# Mutating a nanobody against ClpS

The target is the ATP-dependent Clp protease adapter protein ClpS, from Campylobacterota.

Target sequence: MSNEIEIELNEDLEVEEPKKYNVFLLNDDYSTMDFVIDVLVKVFRKTNSEAETIMLNIHNNGKGLCGVYSFEIASTKVAQVKTMSREKGFPLKAVMEEE

Starting nanobody, numbered sequentially along the chain: QVQLVESGGGLVQAGGSLRLSCAASRRTTRFFAMAWFRQAPGKEREFVAKILSVGGETTYGDSVKGRFTISRDNAEYLVYLQMDSLKPEDTAVYYCAATTGLGNLDTEEGYQYWGQGTQVTVSS

Computed backbone of the complex, before any changes:
């Protein structure tokens, strides 16, 4: 069969790009700077400098963007924050939103 | 244990200036914010100004904006409040405060560490 048939088949295929999700950390009245930095470094793999910038966004805007991920990875990051927060006794929360 | 010590208070005529200082102990927990509050006789403690340890961002209460300046030196252990164009209404005990937390920083509830206060009296 010709390349024209393969090209038409590929042209008829619409490949939907995977949806991406923003993951934010939310401000609260009790979580400390050191704990928030620890989460940003360990869960989101931020440098200390990046973590400080995100922390300022959390303080100033009520939330800070921590990363953009596939649904499965974003869900895992949200769960990891919940686990760390529970273990350390802080109310820090992460949320995810479609990009 | 963290200790905060204020200094620089005193008596000044209206229109004058004072500079308050706050020293934190060298063995302090790393603070996210340091602030000044004040309390006039018979009133609740009022937010005056804050400065963040990251980025150096400052915030002022409406009654002092444009007249007061909060600053800190490079060592992080000293915070200042430059008070210009003082009014009799600025008469109060001024308190230095500090916190490790990120929220509630324009109210006294957001701060865990407090100094003893220094009296500022502005005469007409």

Every structure and binding effect described here is computed, and none has been measured.

## CDR1 and CDR2 near target M33

The first mutant is F32Y+S53N. In the parent, F32 rests against target M33, M55 and H59, while S53 only grazes M33. The pair is predicted to destabilize the complex severely, and no reliable pose emerges. A tyrosine hydroxyl may be unwelcome among the methionines, but either mutation could be responsible.

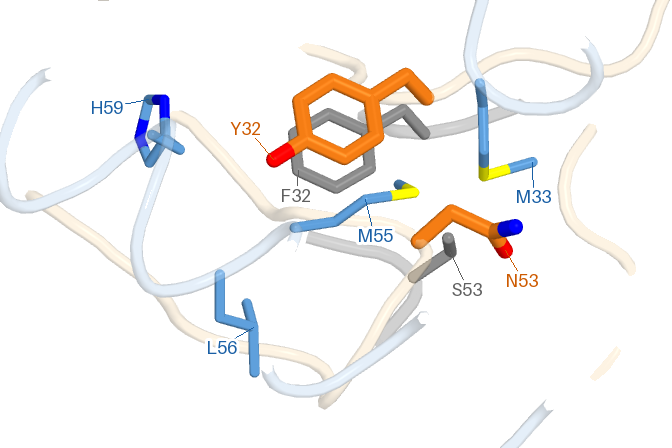
F32Y+S53N near target M33, M55, L56 and H59, with old side chains in gray, new ones in orange and target residues in blue. Only one of the repeated predictions is pictured each time, with dashes for its possible hydrogen bonds; the text counts only contacts that most of the models share.

## CDR3 and the loop from target N27 to T32

T100I changes a residue that makes a backbone-to-backbone hydrogen bond with target M33. ClpS is expected to find this mutant about as tight a partner as the parent. Isoleucine keeps the bond, which needs no particular side chain, and adds contact with target T32 to little effect. T100 stays.

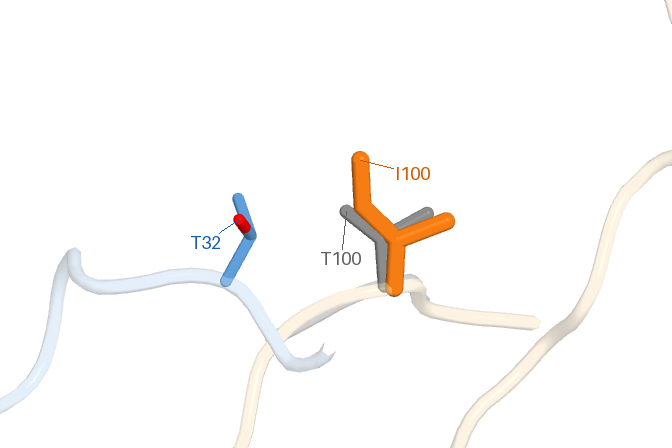
T100I beside target T32.

L102Y replaces a leucine that nestles against target M33, M55 and I58, with its backbone hydrogen-bonded to H59. The prediction flags a large loss of affinity. The mutant has no dependable pose, but a long, rigid ring with a polar tip plausibly fits badly in this hydrophobic pocket.

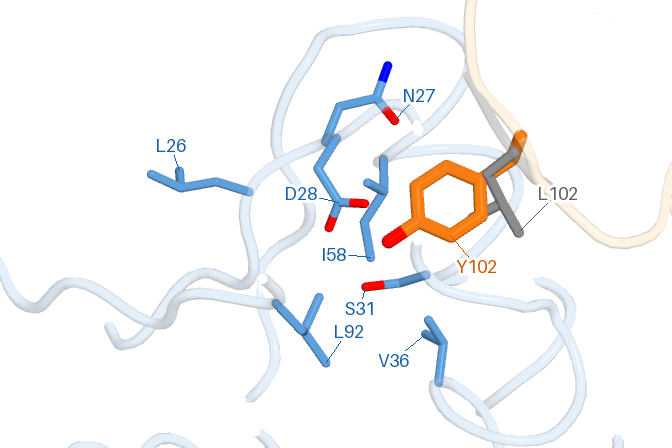
L102Y among target residues including N27, S31, V36 and I58.

L52A+L102V shortens that same leucine along with CDR2's L52, which leans on target H59. The result is a much worse binder by prediction, with no trustworthy pose. Both mutations remove hydrophobic surface, and this mutant alone cannot divide the blame.

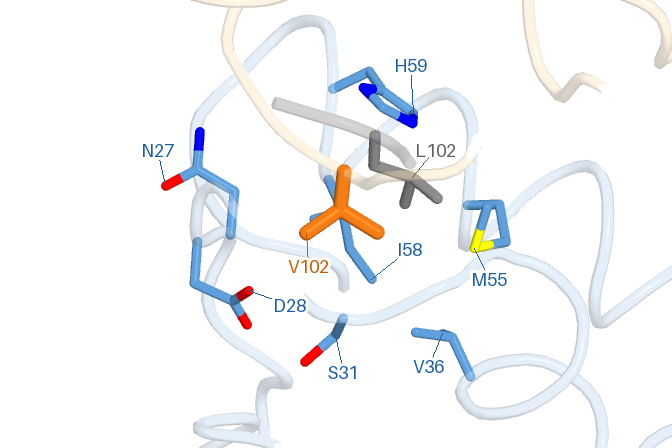
L102V, from the double mutant, near target V36, M55, I58 and H59.

G103F puts a ring on a glycine that lightly brushes target N27, D28 and D29. Computed binding is weaker than the parent's. With no convincing pose to inspect, one guess is that a hydrophobic ring suits this polar, acidic loop poorly.

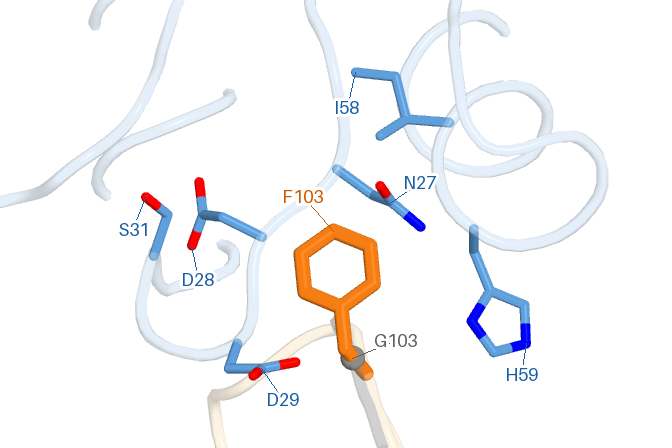
G103F beside target N27, D28 and D29.

L102F tries a ring without a hydroxyl in place of the leucine touching target M33, M55 and I58. Engagement with ClpS will likely be impaired, and the pose is again uncertain. The loss is smaller than with tyrosine, which suggests that ring shape is one problem and the hydroxyl another.

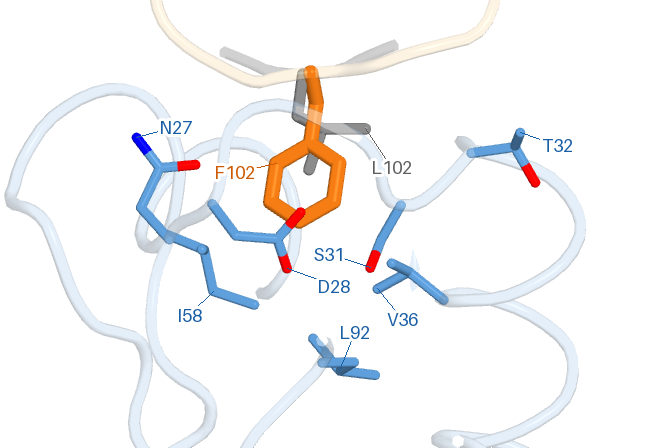
L102F near target S31, V36, I58 and L92.

L102V on its own shortens that pocket residue by one carbon. It is predicted to destabilize the complex greatly, leaving no reliable pose. Valine may be too short to reach the pocket's walls. This mutation alone is enough to account for the earlier L52A+L102V result.

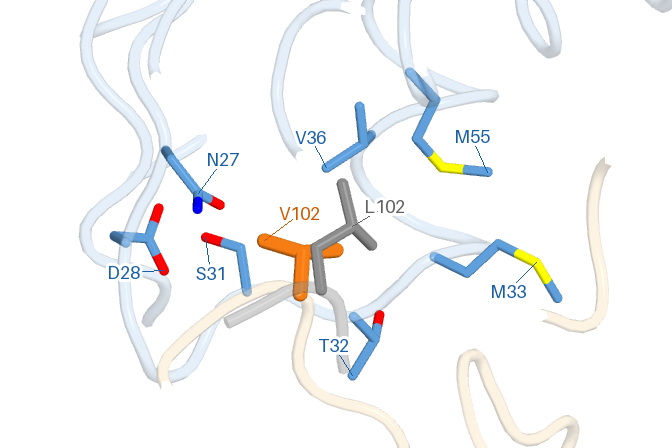
L102V near target M33, V36 and M55.

## CDR2 and CDR1 along the target's helices

L52I shifts the branch point of the side chain lying against target H59. ClpS should find the mutant an essentially unchanged partner, by prediction. I52 only skims target L56 and H59. Binder V54 gains contact with target M55, L102 trades target I58 for V36, and E57 loses its hydrogen bond to target N60. These shifts may cancel out, and the parent keeps L52.

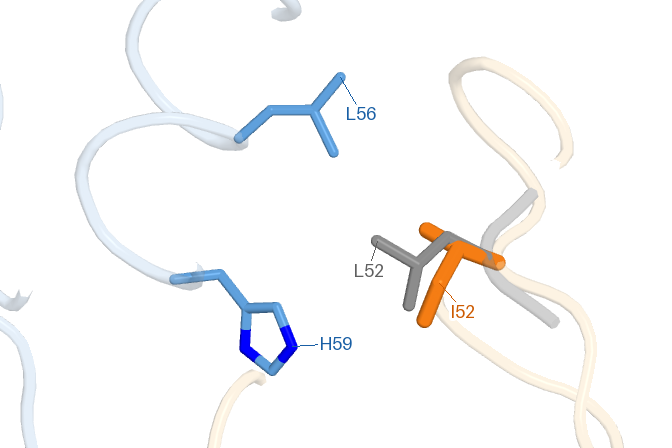
L52I beside target L56 and H59.

F31L alters a CDR1 residue that has only glancing contact with target M33. The prediction flags a gain in affinity. Leucine is just as peripheral, but its surroundings change. Binder R30 gains a backbone hydrogen bond with target D34, V54 reaches target M55, and L102 gains a backbone hydrogen bond with target N27 while losing I58. The benefit is probably indirect, perhaps from how CDR1 settles. F31L joins the parent.

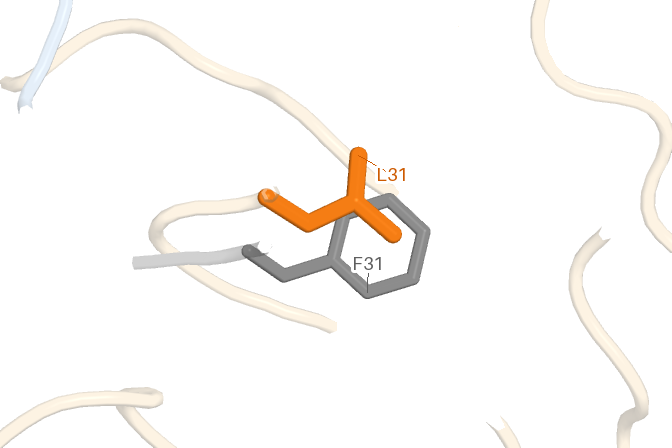
F31L, with no target residue close enough to be drawn.

## Around target M33, D34 and H59

K50T+L102N changes a lysine at the fringe of target H59 along with the pocket leucine. In this parent, L102 touches target M33 and M55, and its backbone hydrogen-bonds to N27, S31 and H59. The pair makes a far worse predicted binder, without a credible pose. Burying a polar amide among methionines is probably costly, though K50T may also contribute.

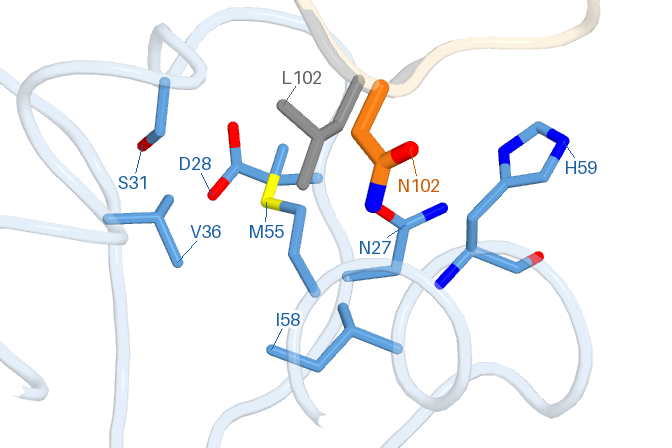
L102N, from the double mutant, near target N27, S31, M55 and H59.

R30Q removes the charge from an arginine that lies on target M33 and holds D34 through a salt bridge and a backbone hydrogen bond. Predicted binding is sharply weakened relative to the parent. Glutamine still touches M33 and D34 but makes neither polar interaction, and binder L102 loses its bond to target N27. A positive charge facing D34 appears to matter much more than simple contact.

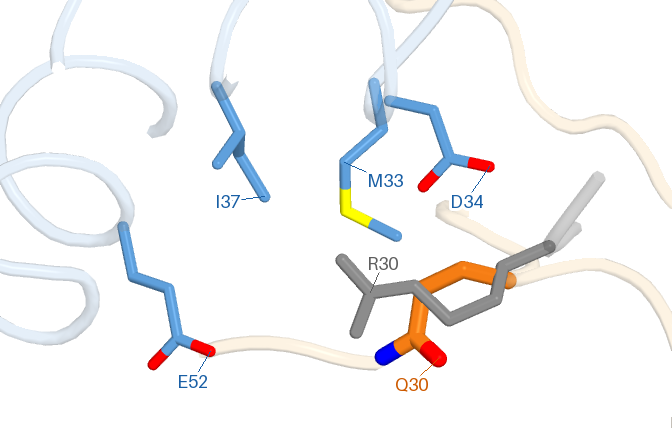
R30Q near target M33, D34, I37 and E52.

L102S swaps the leucine against target M33 and M55 for a small polar residue. Engagement is expected to be badly impaired. Serine keeps the backbone bonds to target N27 and H59, adds another hydrogen bond to N27 and touches H59. However, it loses both methionines and the S31 bond, and binder V54 lets go of target M55. An extra hydrogen bond seems a poor exchange for a filled hydrophobic pocket.

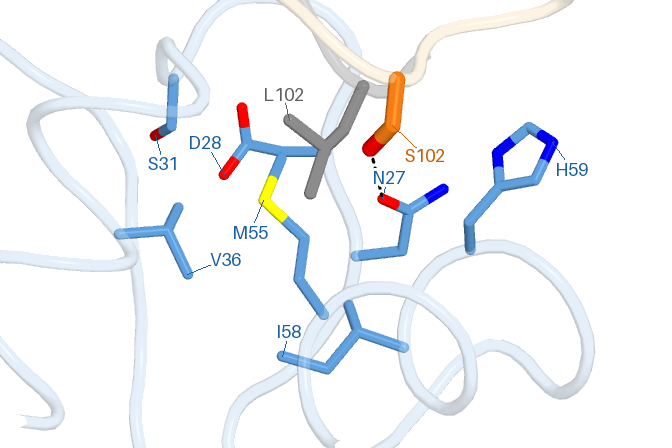
L102S near target N27, S31, M55 and H59.

L102E puts an acid where leucine meets those same methionines. It is predicted to destabilize the complex heavily, and no reliable pose is found. A carboxylate would have to shed its water to enter the pocket, and nearby target D28 and D29 could repel it.

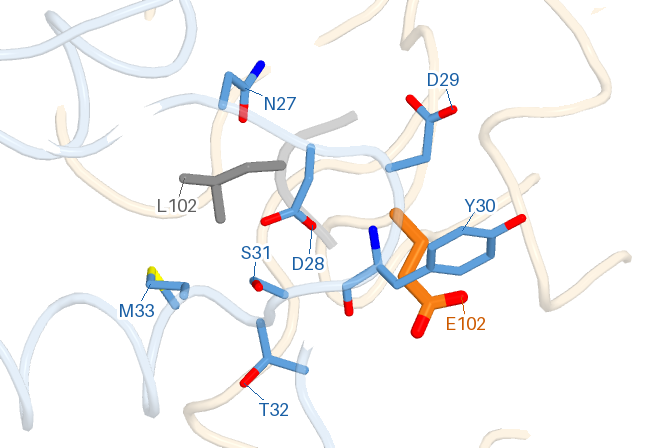
L102E laid onto the parent's pose, beside target N27 through M33.

## CDR3 beside target D29 and Y30

G101H+L102I changes a glycine that hardly reaches target S31 and T32, together with the leucine on M33 and M55. ClpS is predicted to find this a much tighter partner. H101 lies against target Y30 and hydrogen-bonds to the backbone of D29. I102 touches target S31, M33, V36 and M55, keeping the backbone bonds to S31 and H59 but not N27. Binder G103 gains a backbone bond with target D28 and N104 settles on D29, while R30 loses its backbone bond with D34.

CDR3 now covers more of the target loop, and isoleucine retains leucine's size and aliphatic character in the pocket. Either mutation or both could explain the gain, and both enter the parent.

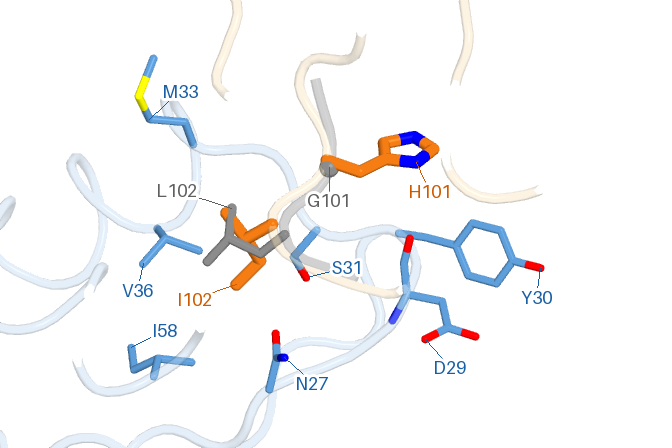
G101H+L102I near target D29, Y30, S31, M33 and V36.

H101R replaces the histidine that contacts target Y30 and the D29 backbone. The prediction flags a further affinity gain. Arginine stays on Y30 but gives up the hydrogen bond. Binder I102 reaches target I58 and loses side-chain contact with S31, and G103 loses its bond to D28. The contacts alone do not explain the gain, though a long, positive side chain may suit an aromatic ring next to two aspartates. R101 is carried forward.

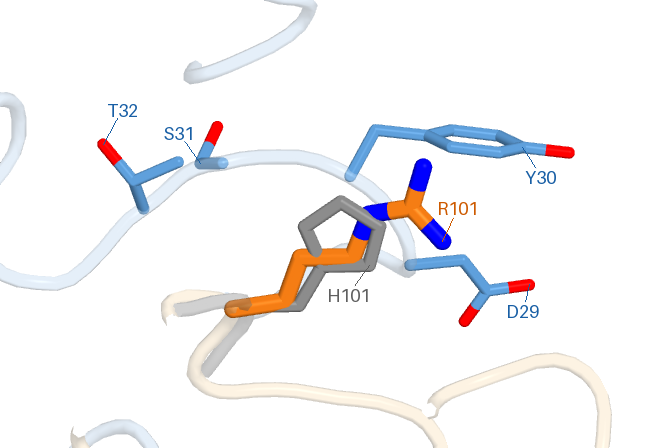
H101R beside target D29, Y30, S31 and T32.

G103R adds another arginine, at the glycine skirting target N27, D28 and D29. No real change in binding is predicted. R103 contacts target D29, forms a salt bridge with it and makes a backbone hydrogen bond with H59. Binder I102 regains a bond to target N27, but N104 loses D29, so one contact may simply replace another. Since arginine is tolerated, size alone is unlikely to explain the G103F result. The parent keeps G103.

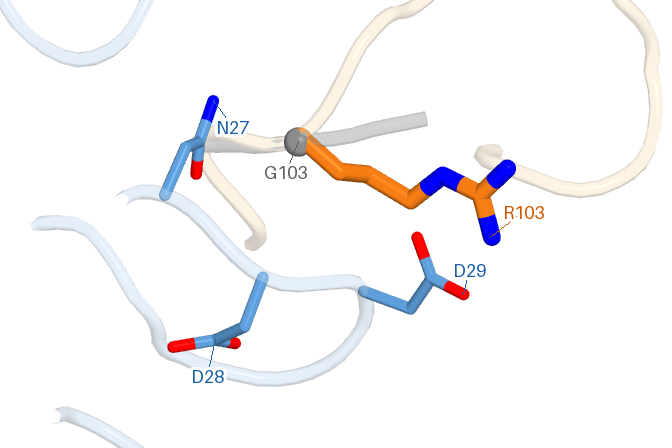
G103R beside target N27, D28 and D29.

R101N puts a short, neutral amide in place of the arginine on target Y30. Computed binding falls relative to the parent. Asparagine still touches Y30 and restores the hydrogen bond to the target's D29 backbone. Both histidine and asparagine make that bond and both trail arginine, so charge or reach probably counts for more here.

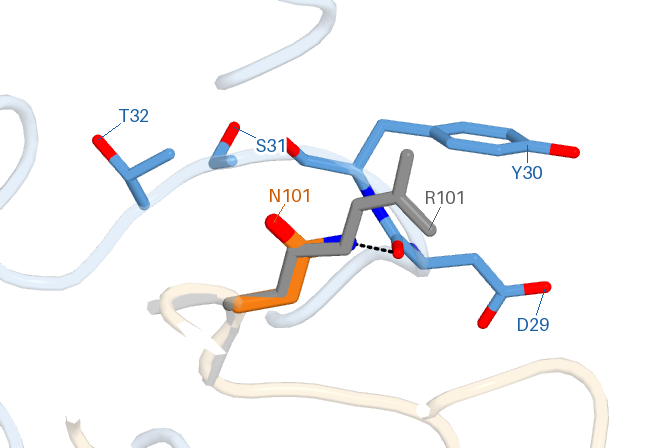
R101N beside target D29, Y30, S31 and T32.

## The flanks at target L56 and D29

V54A+N104A trims a CDR2 valine lying on target E52, M55 and L56, and a CDR3 asparagine resting on D29. Engagement with ClpS will likely be impaired. A54 retains only target L56, and A104 just brushes N27 and D29, although binder G103 gains a backbone hydrogen bond with target H59. Lost packing on either flank could be the cause. Neither mutation is kept.

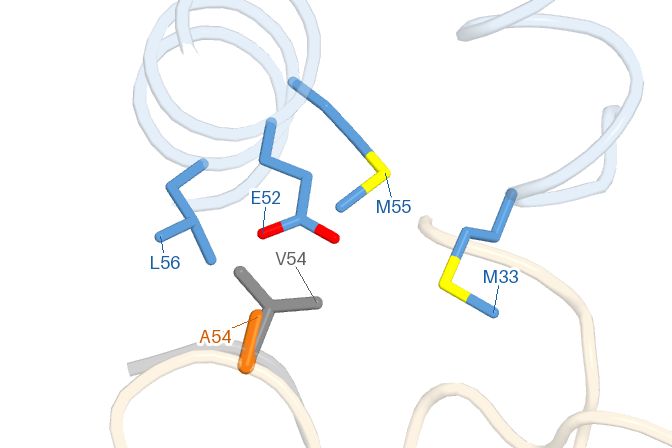
V54A near target M33, E52, M55 and L56.

## What ClpS wants from a binder

The best design carries F31L+G101R+L102I. It is predicted to bind far better than the starting nanobody, with a confidently modelled interface.

Final sequence: QVQLVESGGGLVQAGGSLRLSCAASRRTTRLFAMAWFRQAPGKEREFVAKILSVGGETTYGDSVKGRFTISRDNAEYLVYLQMDSLKPEDTAVYYCAATTRIGNLDTEEGYQYWGQGTQVTVSS

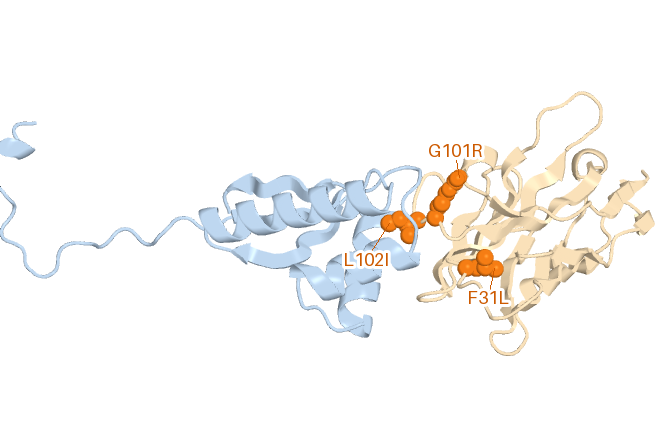
The final complex, with the target in pale blue, the binder in pale orange and the side chains that differ from the start as orange spheres.

Above all, the predictions favor a leucine-sized aliphatic side chain at binder position 102. Isoleucine there fills the pocket of target M33, V36, M55 and I58, while its backbone bonds to S31 and H59. They also favor arginine at 30, bridging to target D34, and arginine at 101, lying on target Y30. Leucine is preferred to phenylalanine at 31, apparently for indirect reasons.

Around this core, binder F32 and V54 cover the hydrophobic helix surface, K50 and L105 meet target H59, and E57 hydrogen-bonds to target N60. Binder T100 bonds to the backbone of target M33, and N104 rests on D29. These roles rest mainly on modelled contacts, since the positions were changed only in pairs, conservatively or not at all.

The predictions argue against aromatic, shorter, polar or acidic residues at 102, against losing the charge at 30, against phenylalanine at 103, and against trimming 54 and 104 together. An added hydrogen bond or salt bridge does not by itself promise better predicted binding, particularly when it displaces existing packing.